# Shaping a nanobody against a PRD domain protein

An isoleucine sits on one helix of the target, a PRD domain protein from Anaerotruncus colihominis, and both CDR2 and CDR3 of the starting nanobody lean against it. Around it lie neighbouring helices and a loop. All structures and binding outcomes here come from computation, and none has been measured.

Target sequence: MTTLDRVKNVEEKMELTPELSASVEKHVPALLEDLEREGVAFDENSGIGFISHAINLVKRLESGEKVNDLGEDVLSQLEKDALNASRKVLEPIEKAYGITLDHSELALVTIHVQAAMMKMKKA

Starting nanobody: QVQLQESGGGLVQAGGSLTLSCAVSGLTDSLNAMGWFRQAPGKEREFVAAIILIIDKTYYTDSVKGRFTISRDNAKNTVFLQMNSLKPEDTAVYYCAALRWGGGFNIFDEKEYDYWGQGTQVTVSS

Folding the sequences together gives this model.
């Protein structure tokens, strides 16, 4: 199953316009592939969770909506390797939209990445 | 599938304390966050407290900061809401809610939570 196929499977459970689906399919498979290059693998369930989150991130970037503020201190509670991987893989989408994601968006991505990394260690 | 069951509600005088418990069963490894919400008569359901399970980071609505504490046991099967210095304004049905990995992740938004308990009544008399 390709990375794009995984993204499409999650899209089928969501109500996306054709325009949003195109943006999602441009950005979200790339995020997964970049994370894999950083050594971060998602299992089936955690992958669904991350892809769902990433689709919603693209939706927010398209609409201008923001997540609620988690506080800047949340970043200090995250593992540095997870945070570094997240910053790196988010750069292309930040560049594409001409923005820098705030600490809350970065933290939410990082929480998913950190959880995946922890599951890999427990295997 | 996750099931949530609240307990610990009741009648208490202003200034008193209650501890709410939320028993969590089923596929609990699928959960990312737990929250408490409340609904007073004639009002919308509102966020009270949440905990992000992987990092134990807690969040509270302003009106309960310093008085309420969300916590969980080491087995991760029970989430608690310790309510101190209770006020009549805290009177509400309190709901436990769980957010799984497959959903969105706005812990303050009730629409993001996948699983809900039936609620437990807390009544604070003046």
């Amino acid at each position: 199953m390709t990375t794009l196929d995984r993204v499409k499977n999650v899209e089928e459970k969501m109500e996306l316009t054709p325009e949003l689906s195109a943006s999602v399919e441009k950005h979200v498979p790339a995020l997964l592939e970049d994370l894999e290059r950083e050594g971060v693998a998602f299992d089936e369930n955690s992958g669904i969770g991350f892809i769902s989150h990433a689709i919603n991130l693209v939706k927010r970037l398209e609409s201008g909506e923001k997540v609620n503020d988690l506080g800047e201190d949340v970043l200090s509670q995250l593992e540095k390797d997870a945070l570094n991987a997240s910053r790196k893989v988010l750069e292309p989408i930040e560049k594409a939209y001409g923005i820098t994601l705030d600490h809350s968006e970065l933290a939410l991505v990082t929480i998913h990445v950190q959880a995946a990394m922890m599951k890999m260690k427990k295997a | 599938q996750v099931q949530l069951q609240e307990s610990g509600g009741g009648l208490v005088q202003a200034g008193g304390s209650l501890t709410l418990s939320c028993a969590v069963s089923g596929l609990t490894d699928s959960l990312n966050a737990m929250g408490w919400f409340r609904q007073a008569p004639g009002k919308e359901r509102e966020f009270v407290a949440a905990i992000i399970l992987i990092i134990d980071k807690t969040y509270y609505t302003d009106s309960v900061k310093g008085r309420f504490t969300i916590s969980r046991d080491n087995a991760k099967n029970t989430v608690f809401l310790q309510m101190n210095s209770l006020k009549p304004e805290d009177t509400a049905v309190y709901y436990c809610a769980a957010l799984r990995w497959g959903g969105g992740f706005n812990i303050f938004d009730e629409k993001e939570y996948d699983y809900w308990g039936q609620g437990t009544q807390v009544t604070v008399s003046s």

Residues are numbered sequentially along each chain, not by an antibody scheme. Each variant is compared with the parent sequence, the best design up to that point.

## CDR2 and its neighbours

Q: What does K57D do in CDR2?

A: The variant ranks far worse, and the parent sequence stays. The binder's Lys57 forms a salt bridge with the target's Asp73, whereas the variant has no reliable pose. An aspartate would set one negative charge against another, which probably explains the loss.

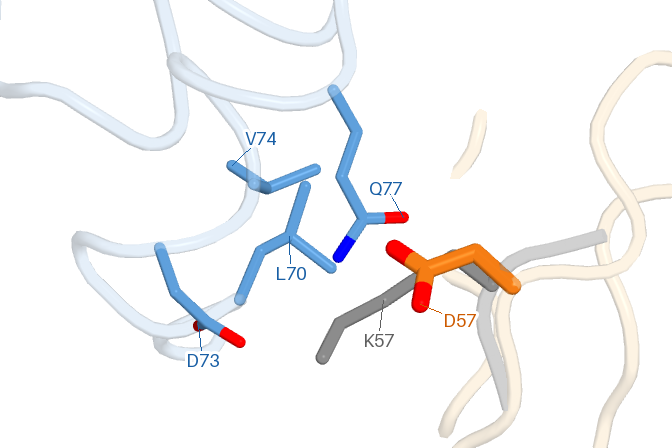
K57D is overlaid on the parent's pose near the target's Leu70, Asp73, Val74 and Gln77, with the old side chain gray, the new one orange and target residues blue. Each close-up shows one of several predicted models, with close polar atoms joined by dashes; only those that persist from model to model count as bonds in the text.

Q: How does I54R in CDR2 fare together with F108G in CDR3?

A: The pair is predicted to destabilize the complex severely and is dropped. In the parent, Ile54 rests on the target's Gln114, Ala115 and Met118, and Phe108 on its Asn68. The variant cannot be placed with confidence. A charge on a largely nonpolar patch could be responsible, as could a flexible glycine replacing a ring.

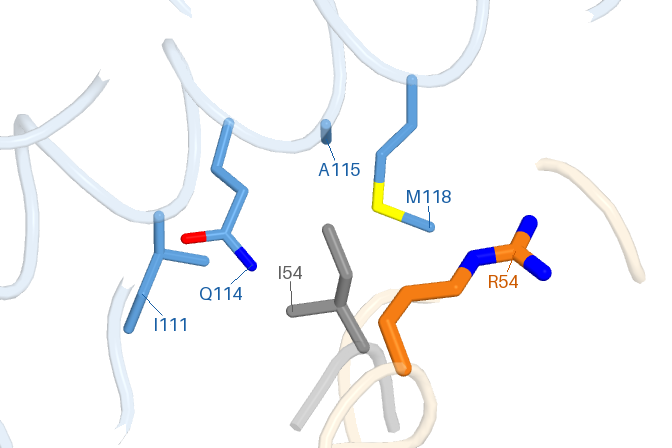
I54R is overlaid on the parent's pose beside the target's Ile111, Gln114, Ala115 and Met118.

Q: What follows from Y59S in CDR2 with I107Q in CDR3?

A: The modelled interface deteriorates sharply, so neither change is kept. The binder's Tyr59 lies against the target's Leu70 and hydrogen-bonds to its backbone, while Ile107 has no consistent partner. The new pose is uncertain. Serine is probably too short to do tyrosine's job, though the glutamine may share the blame.

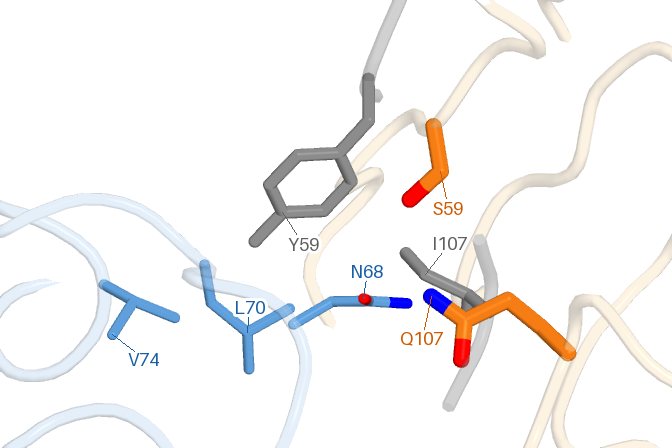
Y59S and I107Q appear with the target's Asn68, Leu70 and Val74.

Q: And Y59V alone?

A: This is a poorer predicted binder, again without a trustworthy pose, and Tyr59 stays. Valine is hydrophobic but lacks both the ring's reach and the hydroxyl. Nonpolar character alone seems insufficient beside the target's Leu70.

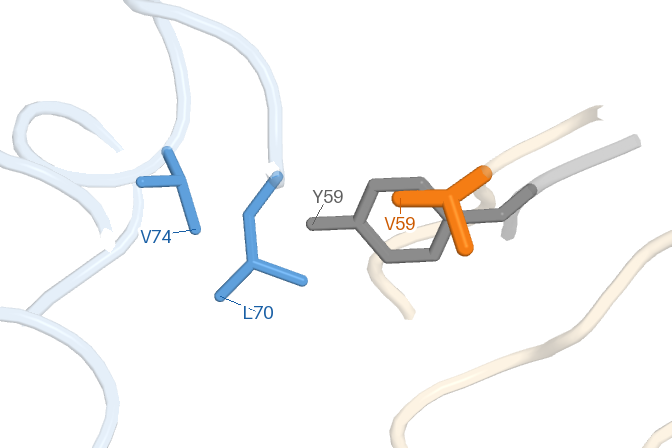
Y59V is shown near the target's Leu70 and Val74.

Q: What happens with I52V in CDR2 and G102S in CDR3?

A: The variant ranks worse and is set aside. The binder's Ile52 touches the target's Ile111, and the backbone of Gly102 hydrogen-bonds to the target's Ser52. No dependable pose emerges after the changes. Valine may fall short of its partner, or serine may crowd a close backbone approach.

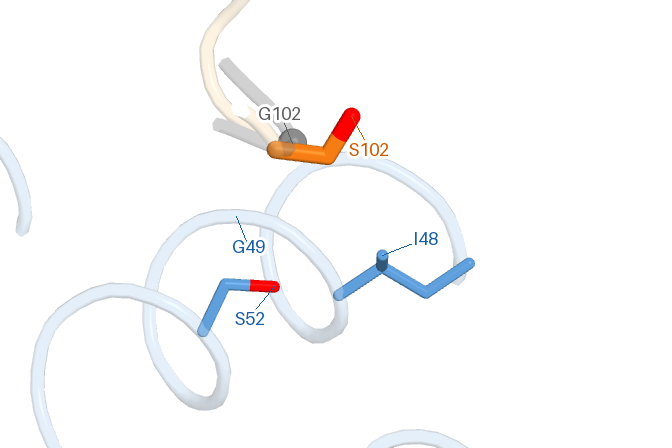
G102S is drawn with the target's Ile48, Gly49 and Ser52.

Q: What is the effect of F108T in CDR3?

A: The ranking is essentially unchanged, and the parent sequence stays. Threonine only grazes the target's Asn68, where phenylalanine packed. Meanwhile the binder's Lys57 gains contact with the target's Val74, and Phe105 with the target's Asn56 and Arg60. These gains may offset the loss, and the ring appears dispensable.

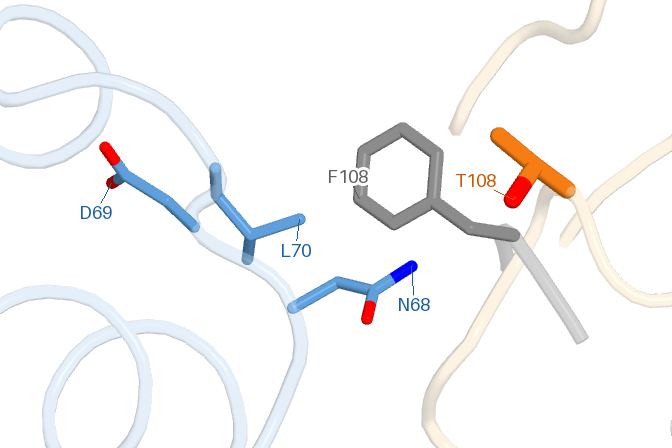
F108T sits beside the target's Asn68, Asp69 and Leu70.

Q: How do I52D and Y59F, both in CDR2, perform?

A: Together they give a much poorer predicted binder and are discarded. The model finds no convincing pose. Aspartate would bring a charge against the target's nonpolar Ile111, and phenylalanine lacks the hydroxyl for bonding to the backbone of its Leu70. Either could be costly.

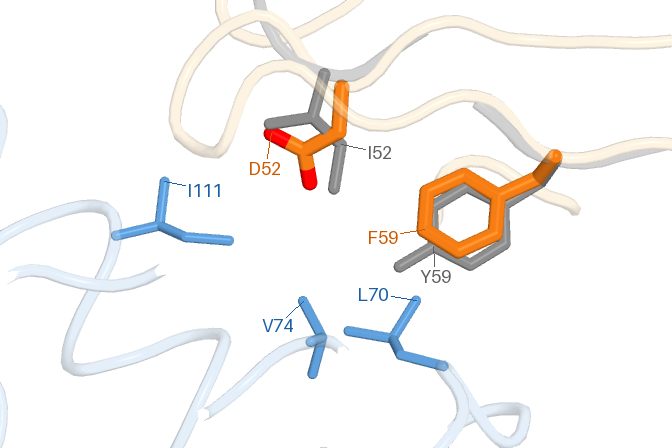
Y59F and I52D are overlaid on the parent's pose near the target's Leu70, Val74 and Ile111.

## CDR3 along the target's loop and helices

Q: What does N106L do?

A: The modelled interface improves, and this variant becomes the parent sequence. The binder's Asn106 hardly reaches the target's Asn68, but leucine packs against both Val67 and Asn68. The binder's Ile54 also gains contact with the target's Ile111. A nonpolar side chain plausibly suits the valine's surface better than an amide does.

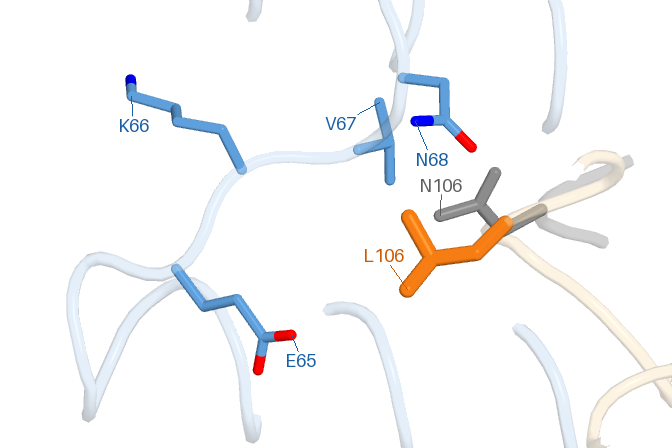
N106L is shown along the target's Glu65, Lys66, Val67 and Asn68.

Q: What about F105I, one position earlier?

A: It ranks worse, so Phe105 is retained. Both side chains contact the target's Leu108, and the contacts alone do not explain the difference. A broad, flat ring may fill this space better than a branched chain.

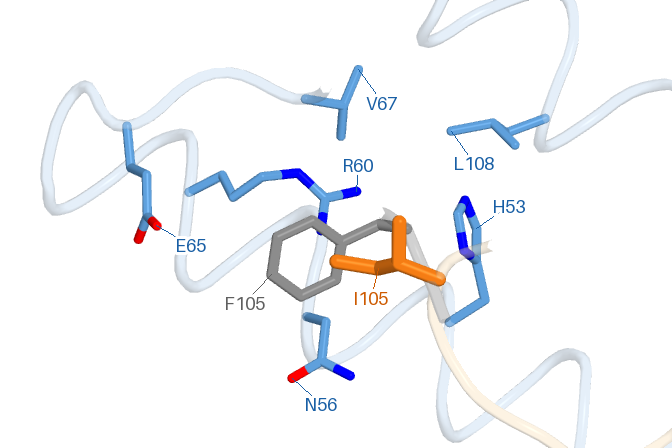
F105I is drawn among the target's His53, Asn56, Arg60, Glu65, Val67 and Leu108.

Q: How does F105V compare with the parent sequence?

A: Valine is predicted to destabilize the complex and is not adopted. It keeps contact with the target's Leu108 and adds His53 and His112. In CDR2, however, Ile54 loses the target's Ile111 and Ile55 loses its Leu78. The smaller residue may let the binder shift at CDR2's expense.

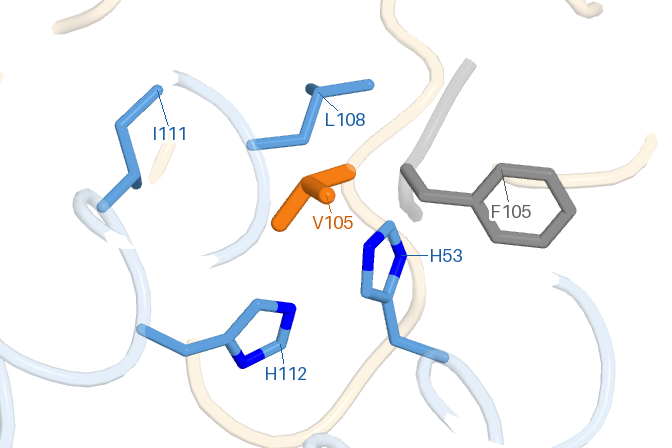
F105V is shown with the target's His53, Leu108, Ile111 and His112, with the old binder overlaid on the new pose.

Q: What comes of F108Y?

A: The result is a poorer predicted binder, and Phe108 stays. Tyrosine lies against the target's Asn68 just as phenylalanine does, so the contacts offer no explanation. The added hydroxyl finds no evident hydrogen-bond partner.

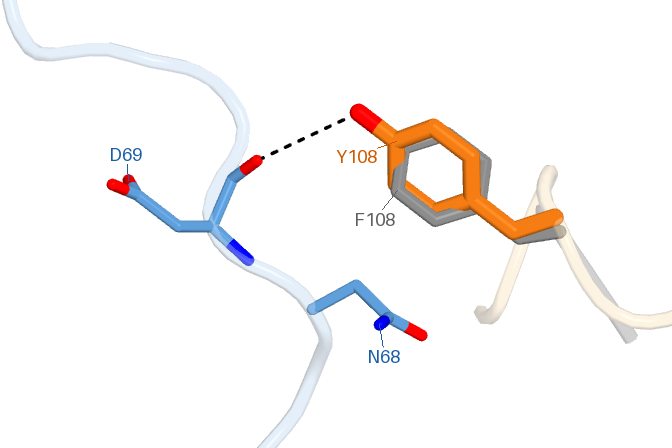
F108Y appears next to the target's Asn68 and Asp69.

Q: How does D56G in CDR2 fare with I107L in CDR3?

A: The pair ranks better, and both changes enter the parent sequence. The binder's Ile107 only brushes the target's Asn68 and Leu70, whereas Leu107 makes a backbone hydrogen bond to Asn68. Binder position 56 has no steady contact before or after. Leucine may let the backbone settle closer, or glycine may ease a CDR2 turn; this variant cannot separate the two.

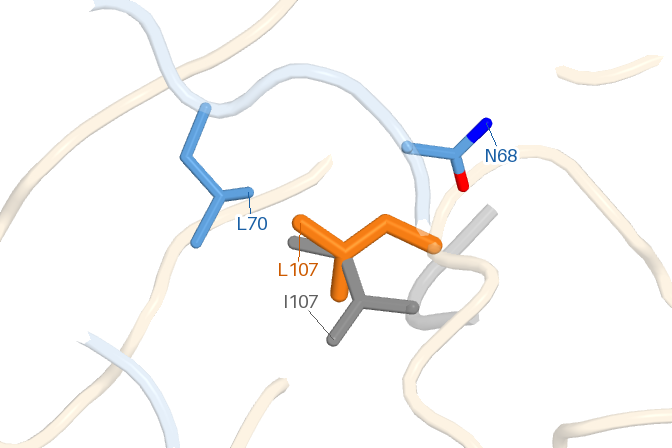
I107L is shown beside the target's Asn68 and Leu70.

Q: What does L106D do?

A: The modelled interface deteriorates, and Leu106 is kept. Aspartate hydrogen-bonds to the target's Asn68 and still packs against it, but gives up Val67. The backbone hydrogen bonds from the binder's Leu107 and Phe108 to Asn68 also disappear. The new polar contact seems a poor trade for that packing and backbone pairing.

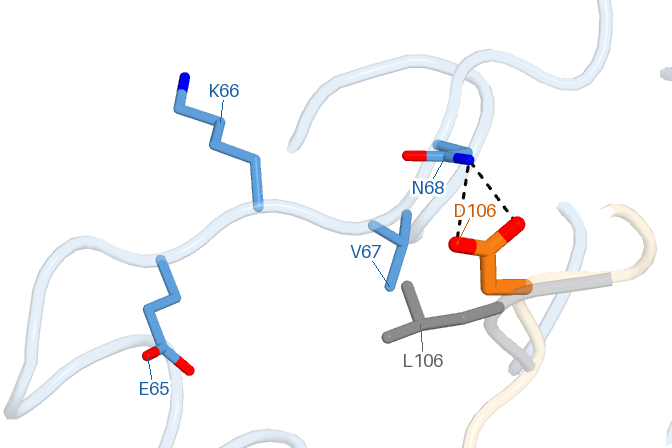
L106D is drawn with the target's Glu65, Lys66, Val67 and Asn68.

Q: What results from T28I in CDR1 with G103S in CDR3?

A: This combination is predicted to stabilize the complex and becomes the parent sequence. Binder position 28 has no regular contact in either form. Gly103 had a backbone hydrogen bond to the target's His53, yet Ser103 has no lasting partner. On the target's Ile111, the binder's Ile55 replaces Ile52. These contacts do not account for the gain, and neither change can be credited alone.

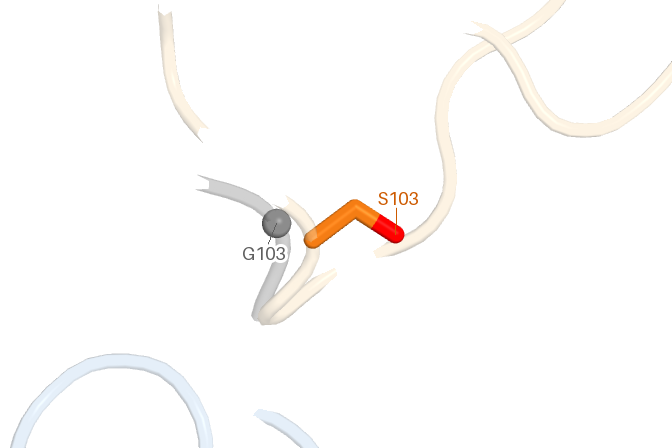
G103S is shown with no target residue close enough to draw.

Q: How does L106D behave in this new parent sequence?

A: Once more it ranks worse and is dropped. Aspartate again bonds to the target's Asn68 while Val67 is released and the backbone bonds from the binder's Leu107 and Phe108 are lost. The target's Ile111 regains Ile52 but loses Ile55. The repetition supports the idea that leucine helps seat this stretch of CDR3.

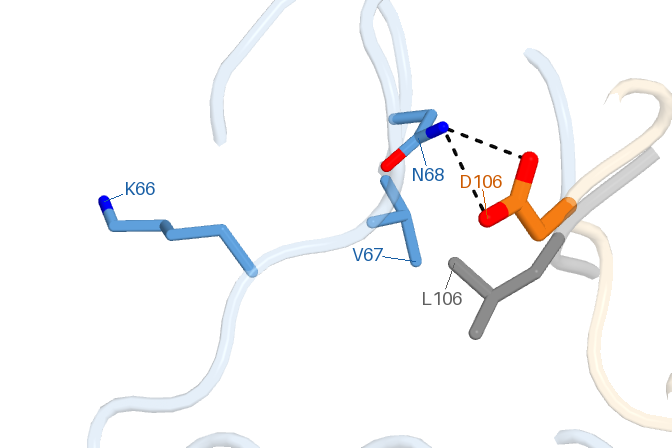
L106D appears with the target's Lys66, Val67 and Asn68.

Q: And F105I in the same background?

A: Here it is a far poorer predicted binder, and Phe105 remains. Isoleucine touches the target's Arg60 and Val67 as well as Leu108. The binder's Ile52 regains the target's Ile111, but Ile54 and Ile55 both lose it, and Gly102 loses a backbone hydrogen bond to the target's Asn56. Local gains apparently cannot make up for disruption across the interface.

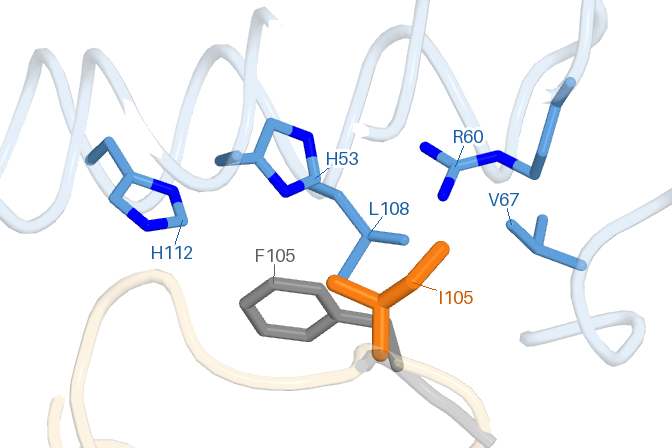
F105I is drawn among the target's His53, Arg60, Val67, Leu108 and His112.

## The helix carrying the target's Ile111

Q: What is the effect of N32M in CDR1?

A: The modelled interface improves, and Met32 joins the parent sequence. The binder's Asn32 scarcely meets the target's Ile111 and His112. Methionine packs onto Ile111, and the binder's Ile52 returns to it too. A longer, flexible, nonpolar chain probably fills out the hydrophobic cluster there.

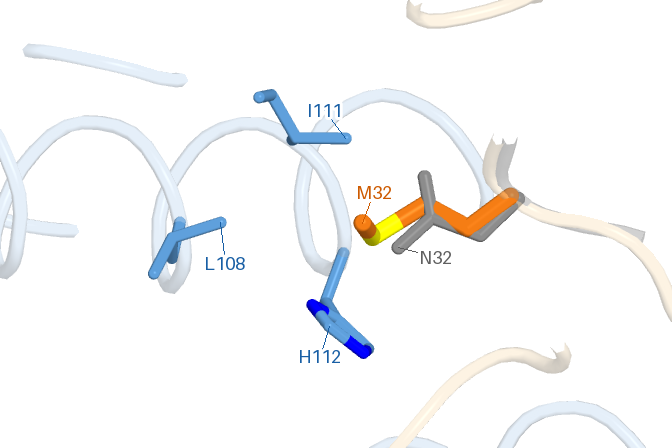
N32M is shown near the target's Leu108, Ile111 and His112.

Q: What does I54M do in CDR2?

A: The ranking holds about level, so Ile54 stays. Methionine keeps isoleucine's contacts with the target's Ile111, Gln114 and Ala115 and extends to Met118. The patch seems to accept either nonpolar residue, with no clear reward for the extra reach.

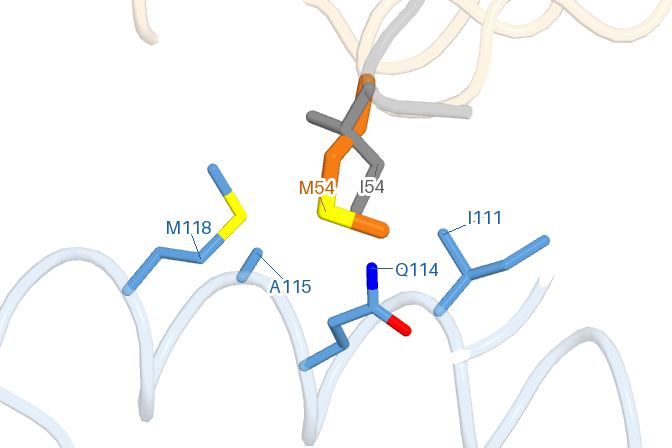
I54M is drawn with the target's Ile111, Gln114, Ala115 and Met118.

## The whole interface

The best design carries T28I, N32M, D56G, G103S, N106L and I107L. It ranks far better than the starting nanobody, and its interface is predicted with confidence.

Final nanobody: QVQLQESGGGLVQAGGSLTLSCAVSGLIDSLMAMGWFRQAPGKEREFVAAIILIIGKTYYTDSVKGRFTISRDNAKNTVFLQMNSLKPEDTAVYYCAALRWGSGFLLFDEKEYDYWGQGTQVTVSS

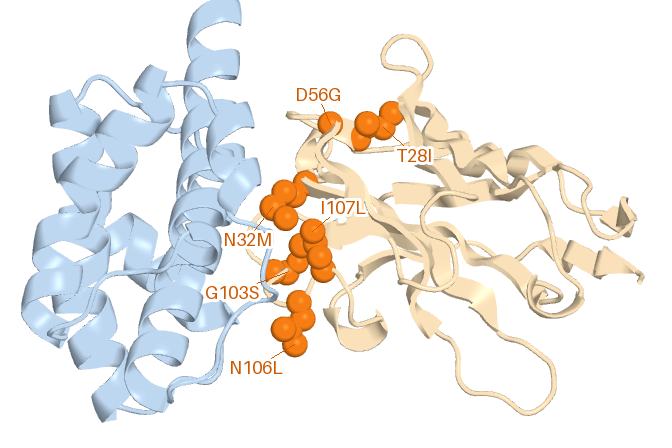
The final complex shows the target in pale blue and the binder in pale orange, with side chains that differ from the start as orange spheres.

The predictions favor a nonpolar cluster around the target's Ile111, supplied by the binder's Met32, Ile52, Ile54, Ile55 and Trp101. Trp101, never varied, also covers the target's His112 and Ala115. Charges at binder positions 52 and 54 look risky, although each was tried only alongside another change.

Beside this cluster, the models prefer Lys57 opposite the target's Asp73, and Tyr59 to pack on the target's Leu70 and bond to its backbone. A negative charge at 57 and a small side chain at 59 are best avoided.

In CDR3, the favored design keeps Gly102, whose backbone now bonds to the target's Asn56 and His112. It also keeps the ring of Phe105, now against the target's Asn56, Arg60 and Val67, where smaller branched residues rank worse. Position 108 tolerates threonine better than tyrosine. Along the target's Val67 and Asn68, the predictions favor leucine over asparagine or aspartate at binder position 106, with the backbone of positions 107 and 108 free to hydrogen-bond to Asn68.